The target is a thioesterase domain-containing protein from Clostridia.

Target sequence: MFFREPKNNGLDCRLFGTILTQNEECPYHNLLDMYIVELAPGEAVMELPTQKEHLNSMEAVHGGVTFSLLDTVMGIAVRTQNINCVTVEANINYLKPVLKSDNLIAIGKVVKLGKKIIVTEGLINNKEGEKVAVARGTYYNTGQFLAPPAYLIEE

Starting minibinder sequence: MSEERIIRRLIKRLSILIMMPPEEMLNRVKKFKKEFEDKLSEETREIIKELEEKFKSLIKNVTDPEEFKKERREAIEEGIEKLSKILE

Predicted structure:
Amino acid sequence: MFFREPKNNGLDCRLFGTILTQNEECPYHNLLDMYIVELAPGEAVMELPTQKEHLNSMEAVHGGVTFSLLDTVMGIAVRTQNINCVTVEANINYLKPVLKSDNLIAIGKVVKLGKKIIVTEGLINNKEGEKVAVARGTYYNTGQFLAPPAYLIEE
Amino acid sequence: MSEERIIRRLIKRLSILIMMPPEEMLNRVKKFKKEFEDKLSEETREIIKELEEKFKSLIKNVTDPEEFKKERREAIEEGIEKLSKILE
């Protein structure tokens, strides 16, 4: 039921595979059931099928889950540019409650690729296609994410 | 961690194996099995064992790259289907 091969839309294959592996091995991403749907240069699409463990005391999806998904998808969008990064700042506007038995579709995009500071934007739609949250993020470049193969360095 | 959560993690791992070199694909299934086998039902352990054995057989016996890709995809999809039925 959950099988969906992640789509590579223009990344180097080593970079694509490394990002997929890092997400699959990340304990926090697994705690929240975050899946990569598609990667492209400067862009990432993720999904999060909502589970009981995501609910707050009112039985709606906890805002921290929604924020975590946005921070993650924006950070991965940066890593598609082969940039390792840490979050400097991120803000979220919650536009619509997320109810149980939903599927969150998150899109993160690089807006400005500066030397040290990268600005991103993100949004989440519910399974009905309604926008439930939007975000802006600022990330700090901590170096190259994936080193090139040795034969490419000789230049 | 509940068995349901462990099965969801396994499905996630299986979904990216099609992108991996054959030996790494097998190694990732072995690592998952070693980490979680104490916490899984016999039914789930049998599915993982069958998948591991299918991967070993494919690596040993299938030399045509296109046949390998096809059989690997089919094995992964079958494994995910069986695991998904446990979650229902």

Nothing here was measured experimentally; every structure and every effect on binding is a computational prediction.

If I had to sum up the predicted effect of P21K with E81D, it would be far better. The binder's P21, in the loop after helix 1, had made no lasting contact. Lysine lay against the target's Y151 and L152 and hydrogen-bonded to the backbones of A150 and Y151, while the binder's M19 gained a main-chain bond to target I153. Unlike proline, lysine has a backbone NH, which may have helped the loop pair with the target's tail. Position 81, on helix 4, stayed uninvolved, though neither swap was tested alone. This variant became the current lead.

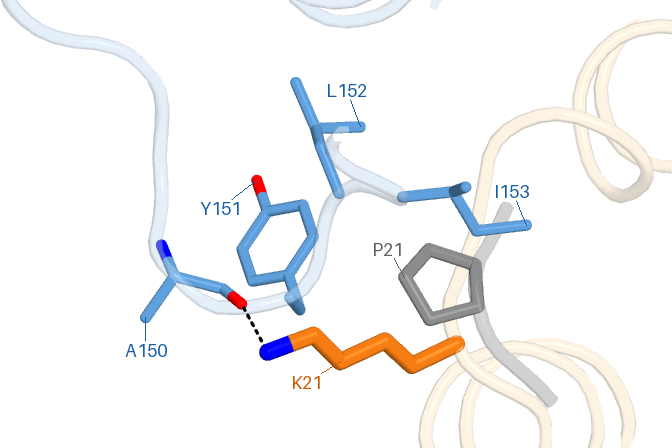
P21K beside target A150, Y151, L152 and I153, with the old side chain gray, the new one orange and target residues blue. Only one of the repeated predictions is pictured each time, with dashes for its possible hydrogen bonds; the text goes by what most predictions agree on, which may be fewer bonds.

So, the R72K variant versus the current lead: they were predicted to bind about the same. This helix 4 arginine had only grazed target I153, and lysine found no steady partner, so there was probably little to lose. R72 stayed.

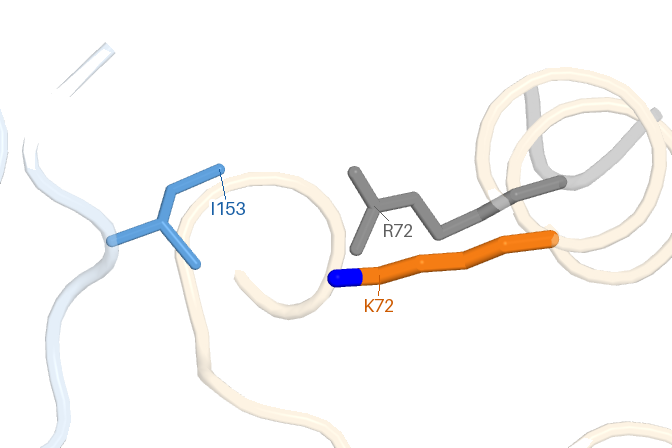
R72K near target I153.

The variant with I11W and K12E, both on helix 1, was computed to bind far worse than the current lead. K12 had hydrogen-bonded to target N30 and the backbones of N23 and M34. Glutamate lost those bonds and put a negative charge beside target E24. Tryptophan kept position 11 against target F3 and also reached M1. I suspect the charge reversal, but the swaps came together, and both were dropped.

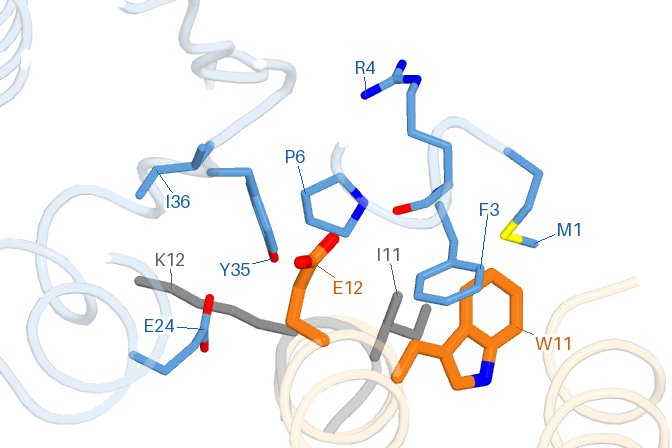
K12E and I11W among target M1, F3, E24 and Y35.

With R28I and S84F in place, the binder was predicted to hold the target more loosely. From helix 2, R28 had formed salt bridges with target E24 and E25 and a hydrogen bond to Y151, none of which isoleucine can make. On helix 4, phenylalanine gave the idle position 84 contacts with target F2 and R4, apparently too little to compensate. Neither swap was kept.

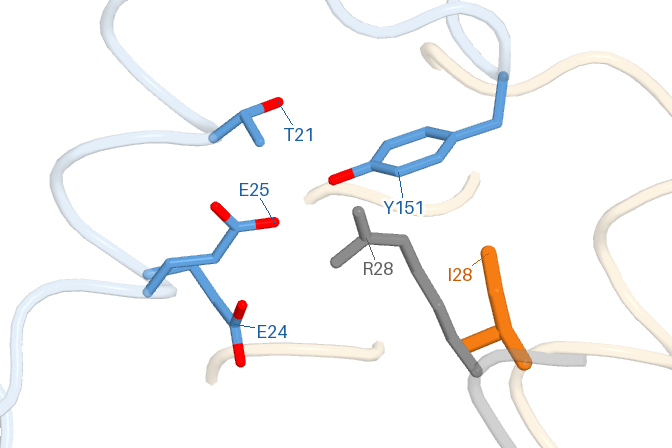
R28I with target T21, E24, E25 and Y151.

Together, R5K and R8T hurt predicted binding. Near the start of helix 1, lysine retained R5's salt bridge to target D33 but lost the one to E53 and a hydrogen bond to the L31 backbone. The short threonine gave up R8's hydrogen bond to target Q51 and touched M1 instead, while the binder's K12 let go of target N23. That thinner polar network may explain the result. The current lead stood.

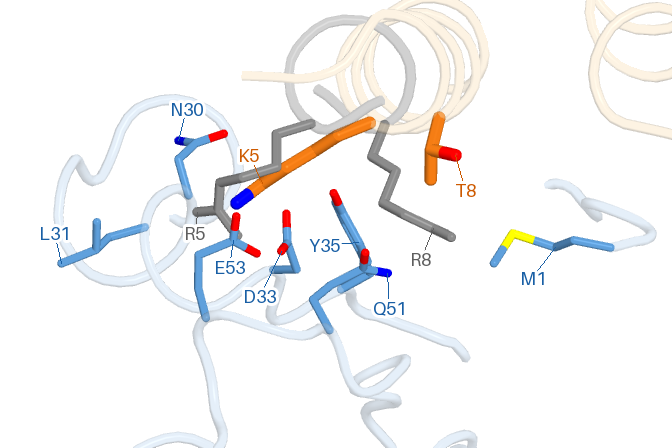
R5K and R8T with target M1, L31, D33, Q51 and E53.

In a word, the prediction for I18V was better. Both side chains, late in helix 1, rested on target E5, so the local contact does not explain the gain. Nearby, however, the binder's I16 picked up target P6, and its M19 picked up target C13 and G17. Perhaps the smaller residue let the helix settle closer. V18 was carried forward.

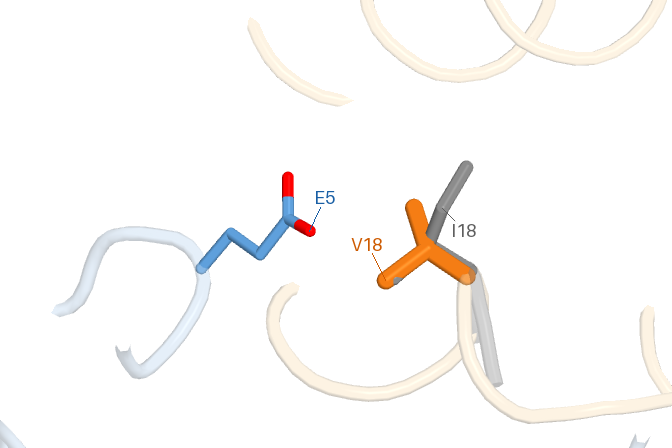
I18V beside target E5.

So, R5K with M19V versus the current lead: the variant was predicted to bind tighter. K5 kept the arginine's links to target D33 and the L31 backbone and added a hydrogen bond to the N30 backbone, while the binder's R8 gained its own salt bridge to D33. At the end of helix 1, valine touched less than methionine had, but still covered target F16 and G17 and preserved the main-chain bond to I153. R5K had now appeared in both a loss and a gain, so I would credit only the pair. Both joined the current lead.

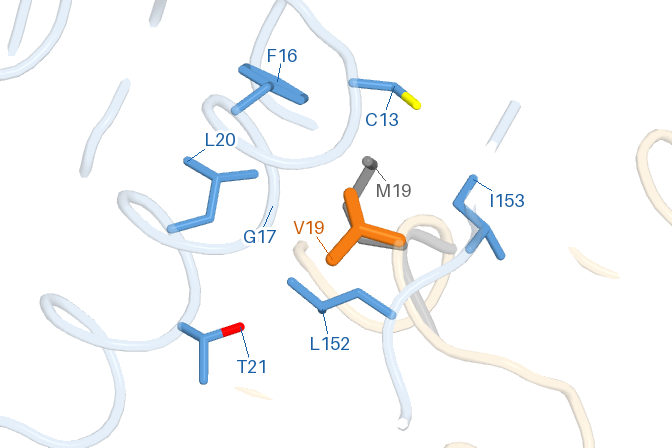
M19V among target C13, F16, G17 and I153.

Set against the current lead, the R28Y variant's modelled binding was far worse. Tyrosine still hydrogen-bonded from helix 2 to target E24 and E25, but both salt bridges were gone, as was the contact with target Y151. These adjacent carboxylates seem to need a positive charge, for which a neutral donor is a poor substitute. R28 was retained.

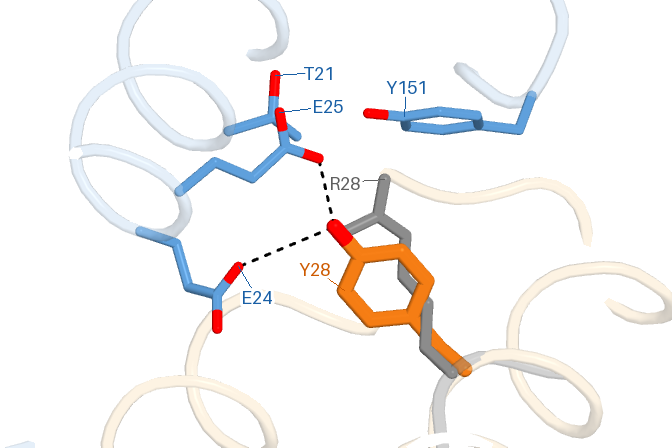
R28Y with target T21, E24, E25 and Y151.

Once E24R and D81E were introduced, the binder was expected to bind far more loosely. The binder's own E24, on helix 2, had lain against target Y151, whereas arginine merely brushed target T21. It also put another positive charge near the binder's K21 and R28, which may have unsettled that corner. On helix 4, D81 by now had a salt bridge to target R4, and glutamate lost it. Either swap could have contributed, and both were discarded.

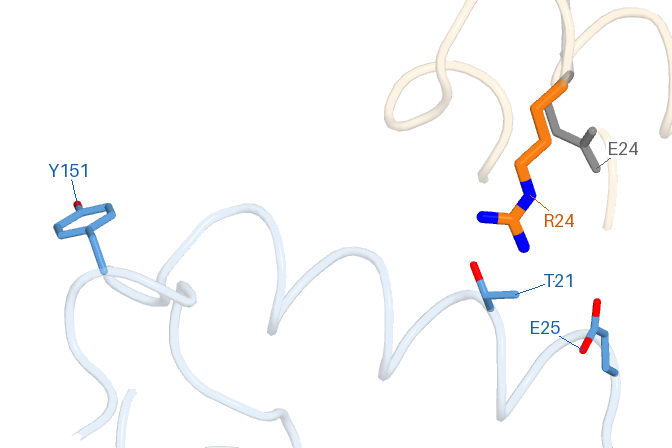
The binder's E24R near target T21, E25 and Y151.

The combination of I11M and M20Y helped predicted binding. In the loop, tyrosine kept methionine's contacts with target Y151 and L152 and turned simple packing against T21 into a hydrogen bond. A ring with a polar tip plausibly suits that mixed surface. On helix 1, M11 sat on target F3 as isoleucine had, and the binder's K12 now touched F3 too. Both swaps entered the current lead, their separate shares unknown.

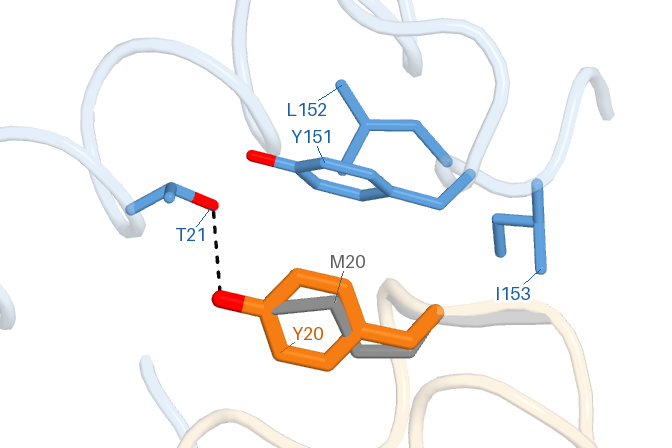
M20Y with target T21, Y151, L152 and I153.

My summary of the prediction for R8T with K12T would be far worse. From helix 1, R8 had bonded to target D33 and Q51, and K12 to target N23, M34 and N30. The threonines made none of these bonds, leaving T8 against target F3 and T12 against Y35. They were presumably too short to reach, and their branched side chains also favor helices less. The variant was set aside.

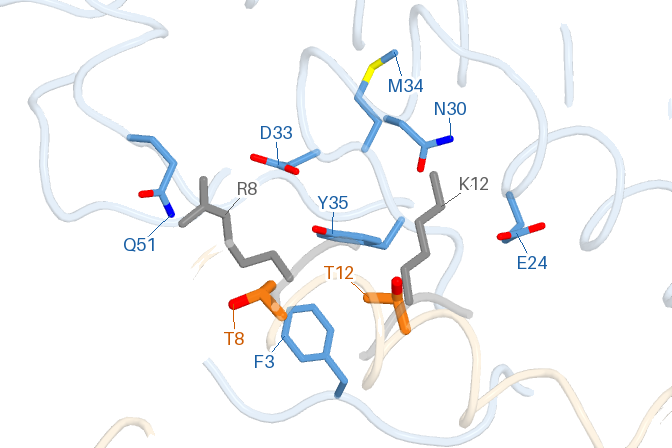
K12T and R8T with target F3, N30, D33, M34, Y35 and Q51.

So, K12Y alone versus the current lead: the variant was predicted to bind more weakly. Tyrosine preserved the packing against target F3, E24 and Y35 and made hydrogen bonds to N23 and the I36 backbone. It lost lysine's bonds to target N30 and the N23 and M34 backbones, suggesting that an ammonium group serves this cluster of acceptors better than one hydroxyl. K12 stayed.

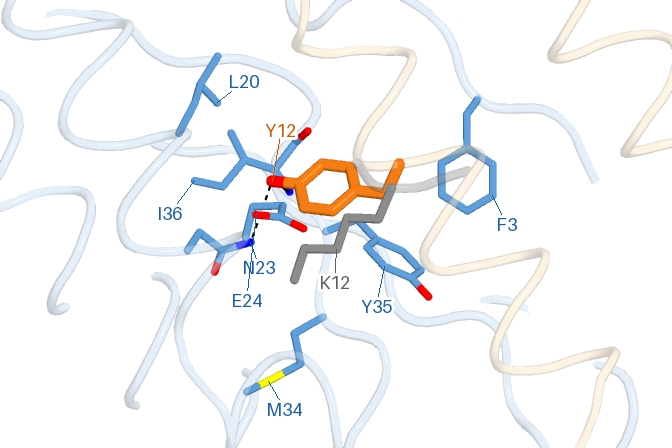
K12Y among target F3, N23, E24, M34, Y35 and I36.

The variant with R9Y and R73Y was judged worse than the current lead in computed binding. On helix 1, tyrosine leaned on target N30 much as R9 had. On helix 4, R73's salt bridge to target E5 dwindled to a glancing touch. That lost charge pair is my guess at the cause, though it was not isolated. Both arginines remained.

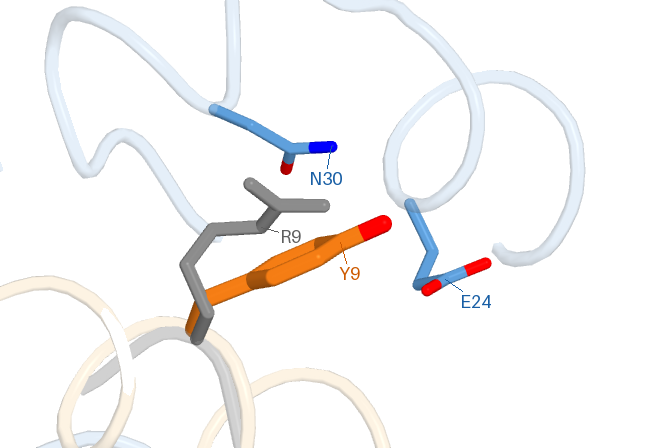
R9Y near target E24 and N30.

With S15D and V18I installed on helix 1, the modelled binder held the target more loosely. Serine had simply touched target R4, while aspartate added a hydrogen bond to its backbone and a contact with F3. Position 18 stayed on target E5, but the binder's K5 and R8 lost packing against target D33. Undoing the earlier favorable I18V could account for the decline, so I cannot blame the aspartate. Neither swap was adopted.

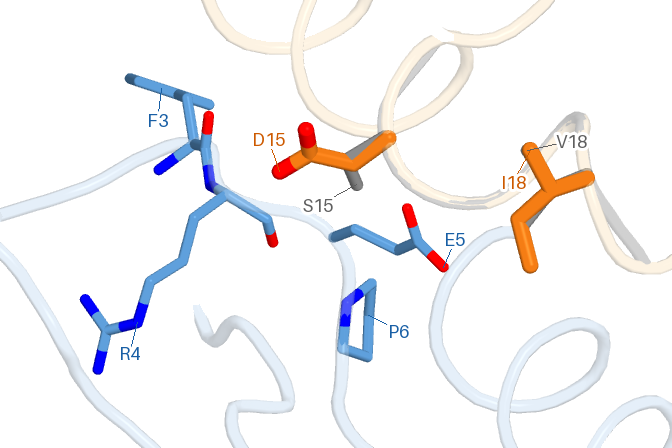
S15D and V18I along target F3, R4, E5 and P6.

The E77K and D81E pair was about neutral for predicted binding. Both helix 4 positions lost salt bridges to target R4, with E81 now resting on M1 and K77 scarcely reaching it. The binder's E77 had also been uncomfortably near target E5, so relief of that repulsion may have offset the losses. The current lead was unchanged.

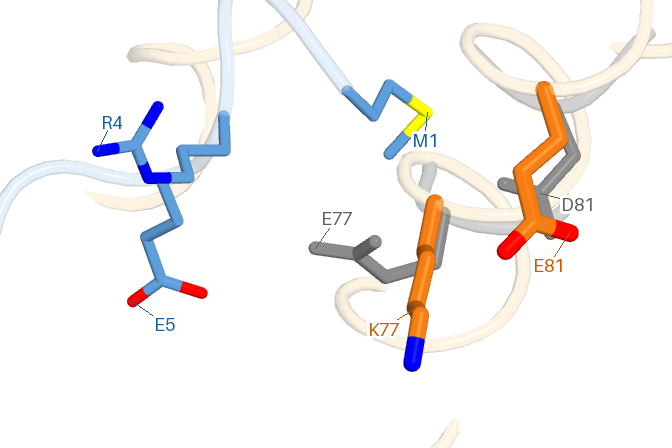
D81E and E77K with target M1, R4 and E5.

R28Y came up again on the updated current lead, and I would sum up the prediction as far worse. This time tyrosine held no stable contact, giving up arginine's bonds to target E24, E25 and Y151. The binder's K12 and R13 formed new salt bridges to those two glutamates, but charge supplied from helix 1 apparently could not replace R28, which stayed.

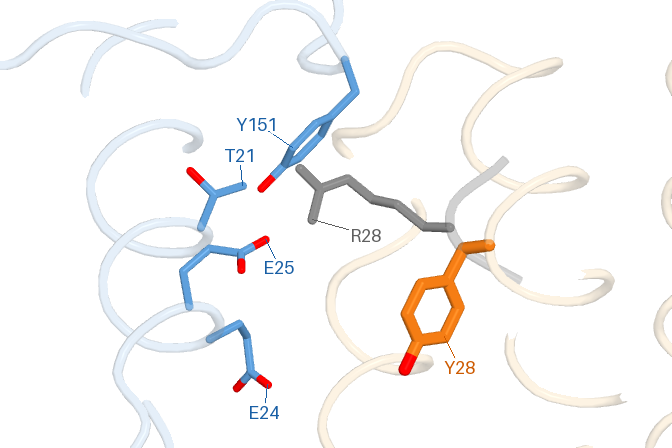
R28Y alongside target T21, E24, E25 and Y151.

So, R13Y with E77Y versus the current lead: weaker binding was predicted. On helix 1, Y13 still touched target E24 but lacked arginine's salt bridge. The binder's R28 lost its bridge to that glutamate too, although R9 gained one. On helix 4, Y77 traded a salt bridge with target R4 for packing against R4 and E5 and a bond to the E5 backbone. The lost charge pairs probably outweighed the gains, and both swaps were dropped.

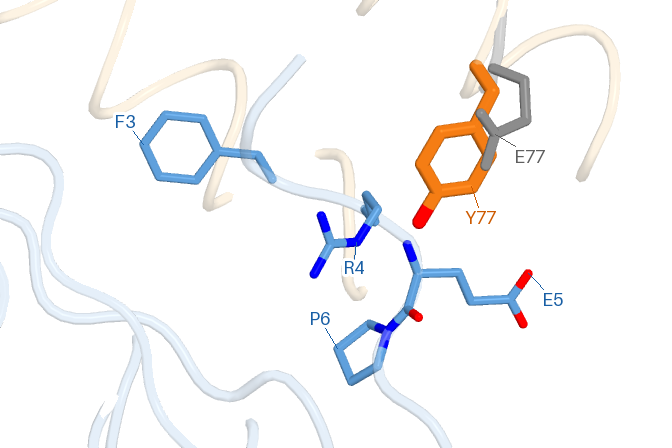
E77Y beside target F3, R4, E5 and P6.

Compared with the current lead, the variant with Y20H and E24L had worse computed binding. In the loop, histidine kept the hydrogen bond to target T21 and the contact with Y151, but no longer reached L152. On helix 2, leucine lay against target Y151 as the binder's glutamate had. The smaller ring may have mattered, although the contacts do not settle it. Neither swap was kept.

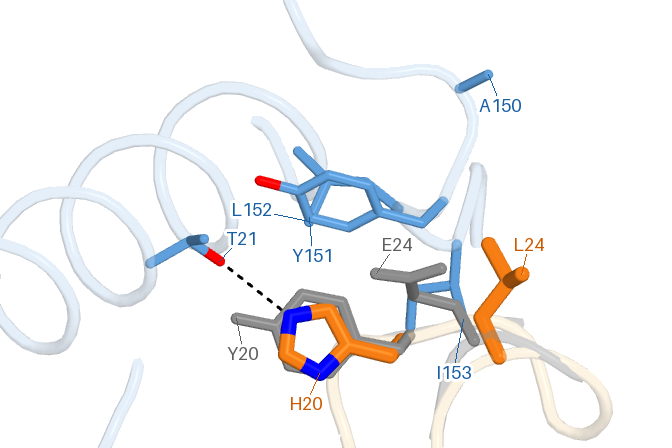
The binder's Y20H and E24L with target T21, Y151 and L152.

The best design overall carried R5K, I11M, I18V, M19V, M20Y, P21K and E81D. It was predicted to bind far better than the starting design, with a confidently modelled interface.

Final sequence: MSEEKIIRRLMKRLSILVVYKPEEMLNRVKKFKKEFEDKLSEETREIIKELEEKFKSLIKNVTDPEEFKKERREAIEEGIDKLSKILE

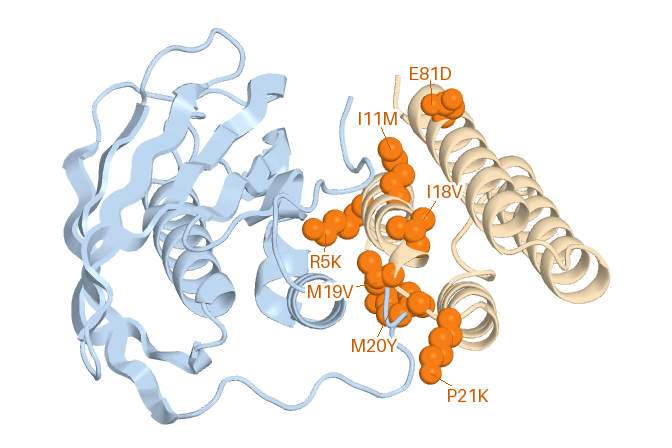
The whole final complex, with the target pale blue, the binder pale orange and side chains that differ from the start as orange spheres.

The predictions favor a binder whose helix 1 offers long, positive side chains to the target's acids and backbone carbonyls. That means K5 and R8 around target D33, K12 among target N23, N30 and M34, and R13 at target E24. The clearest preferences, each tested alone against tyrosine, were for K12 and especially for R28, which spanned target E24 and E25 from helix 2.

For packing, they favor valine over isoleucine at binder position 18 and, on the evidence of paired swaps, M11 on target F3 and V19 on target F16 and G17. The loop did best with Y20 reaching target T21 and L152, and with K21 in place of proline, pairing its backbone with the target's tail. Helix 4 tolerated some changes at 72, 77 and 81, though R73 opposite target E5 looks worth keeping. Above all, the predictions argue against short, acidic or aromatic replacements for the basic residues at 8, 12 and 28, even when the new side chain finds contacts of its own.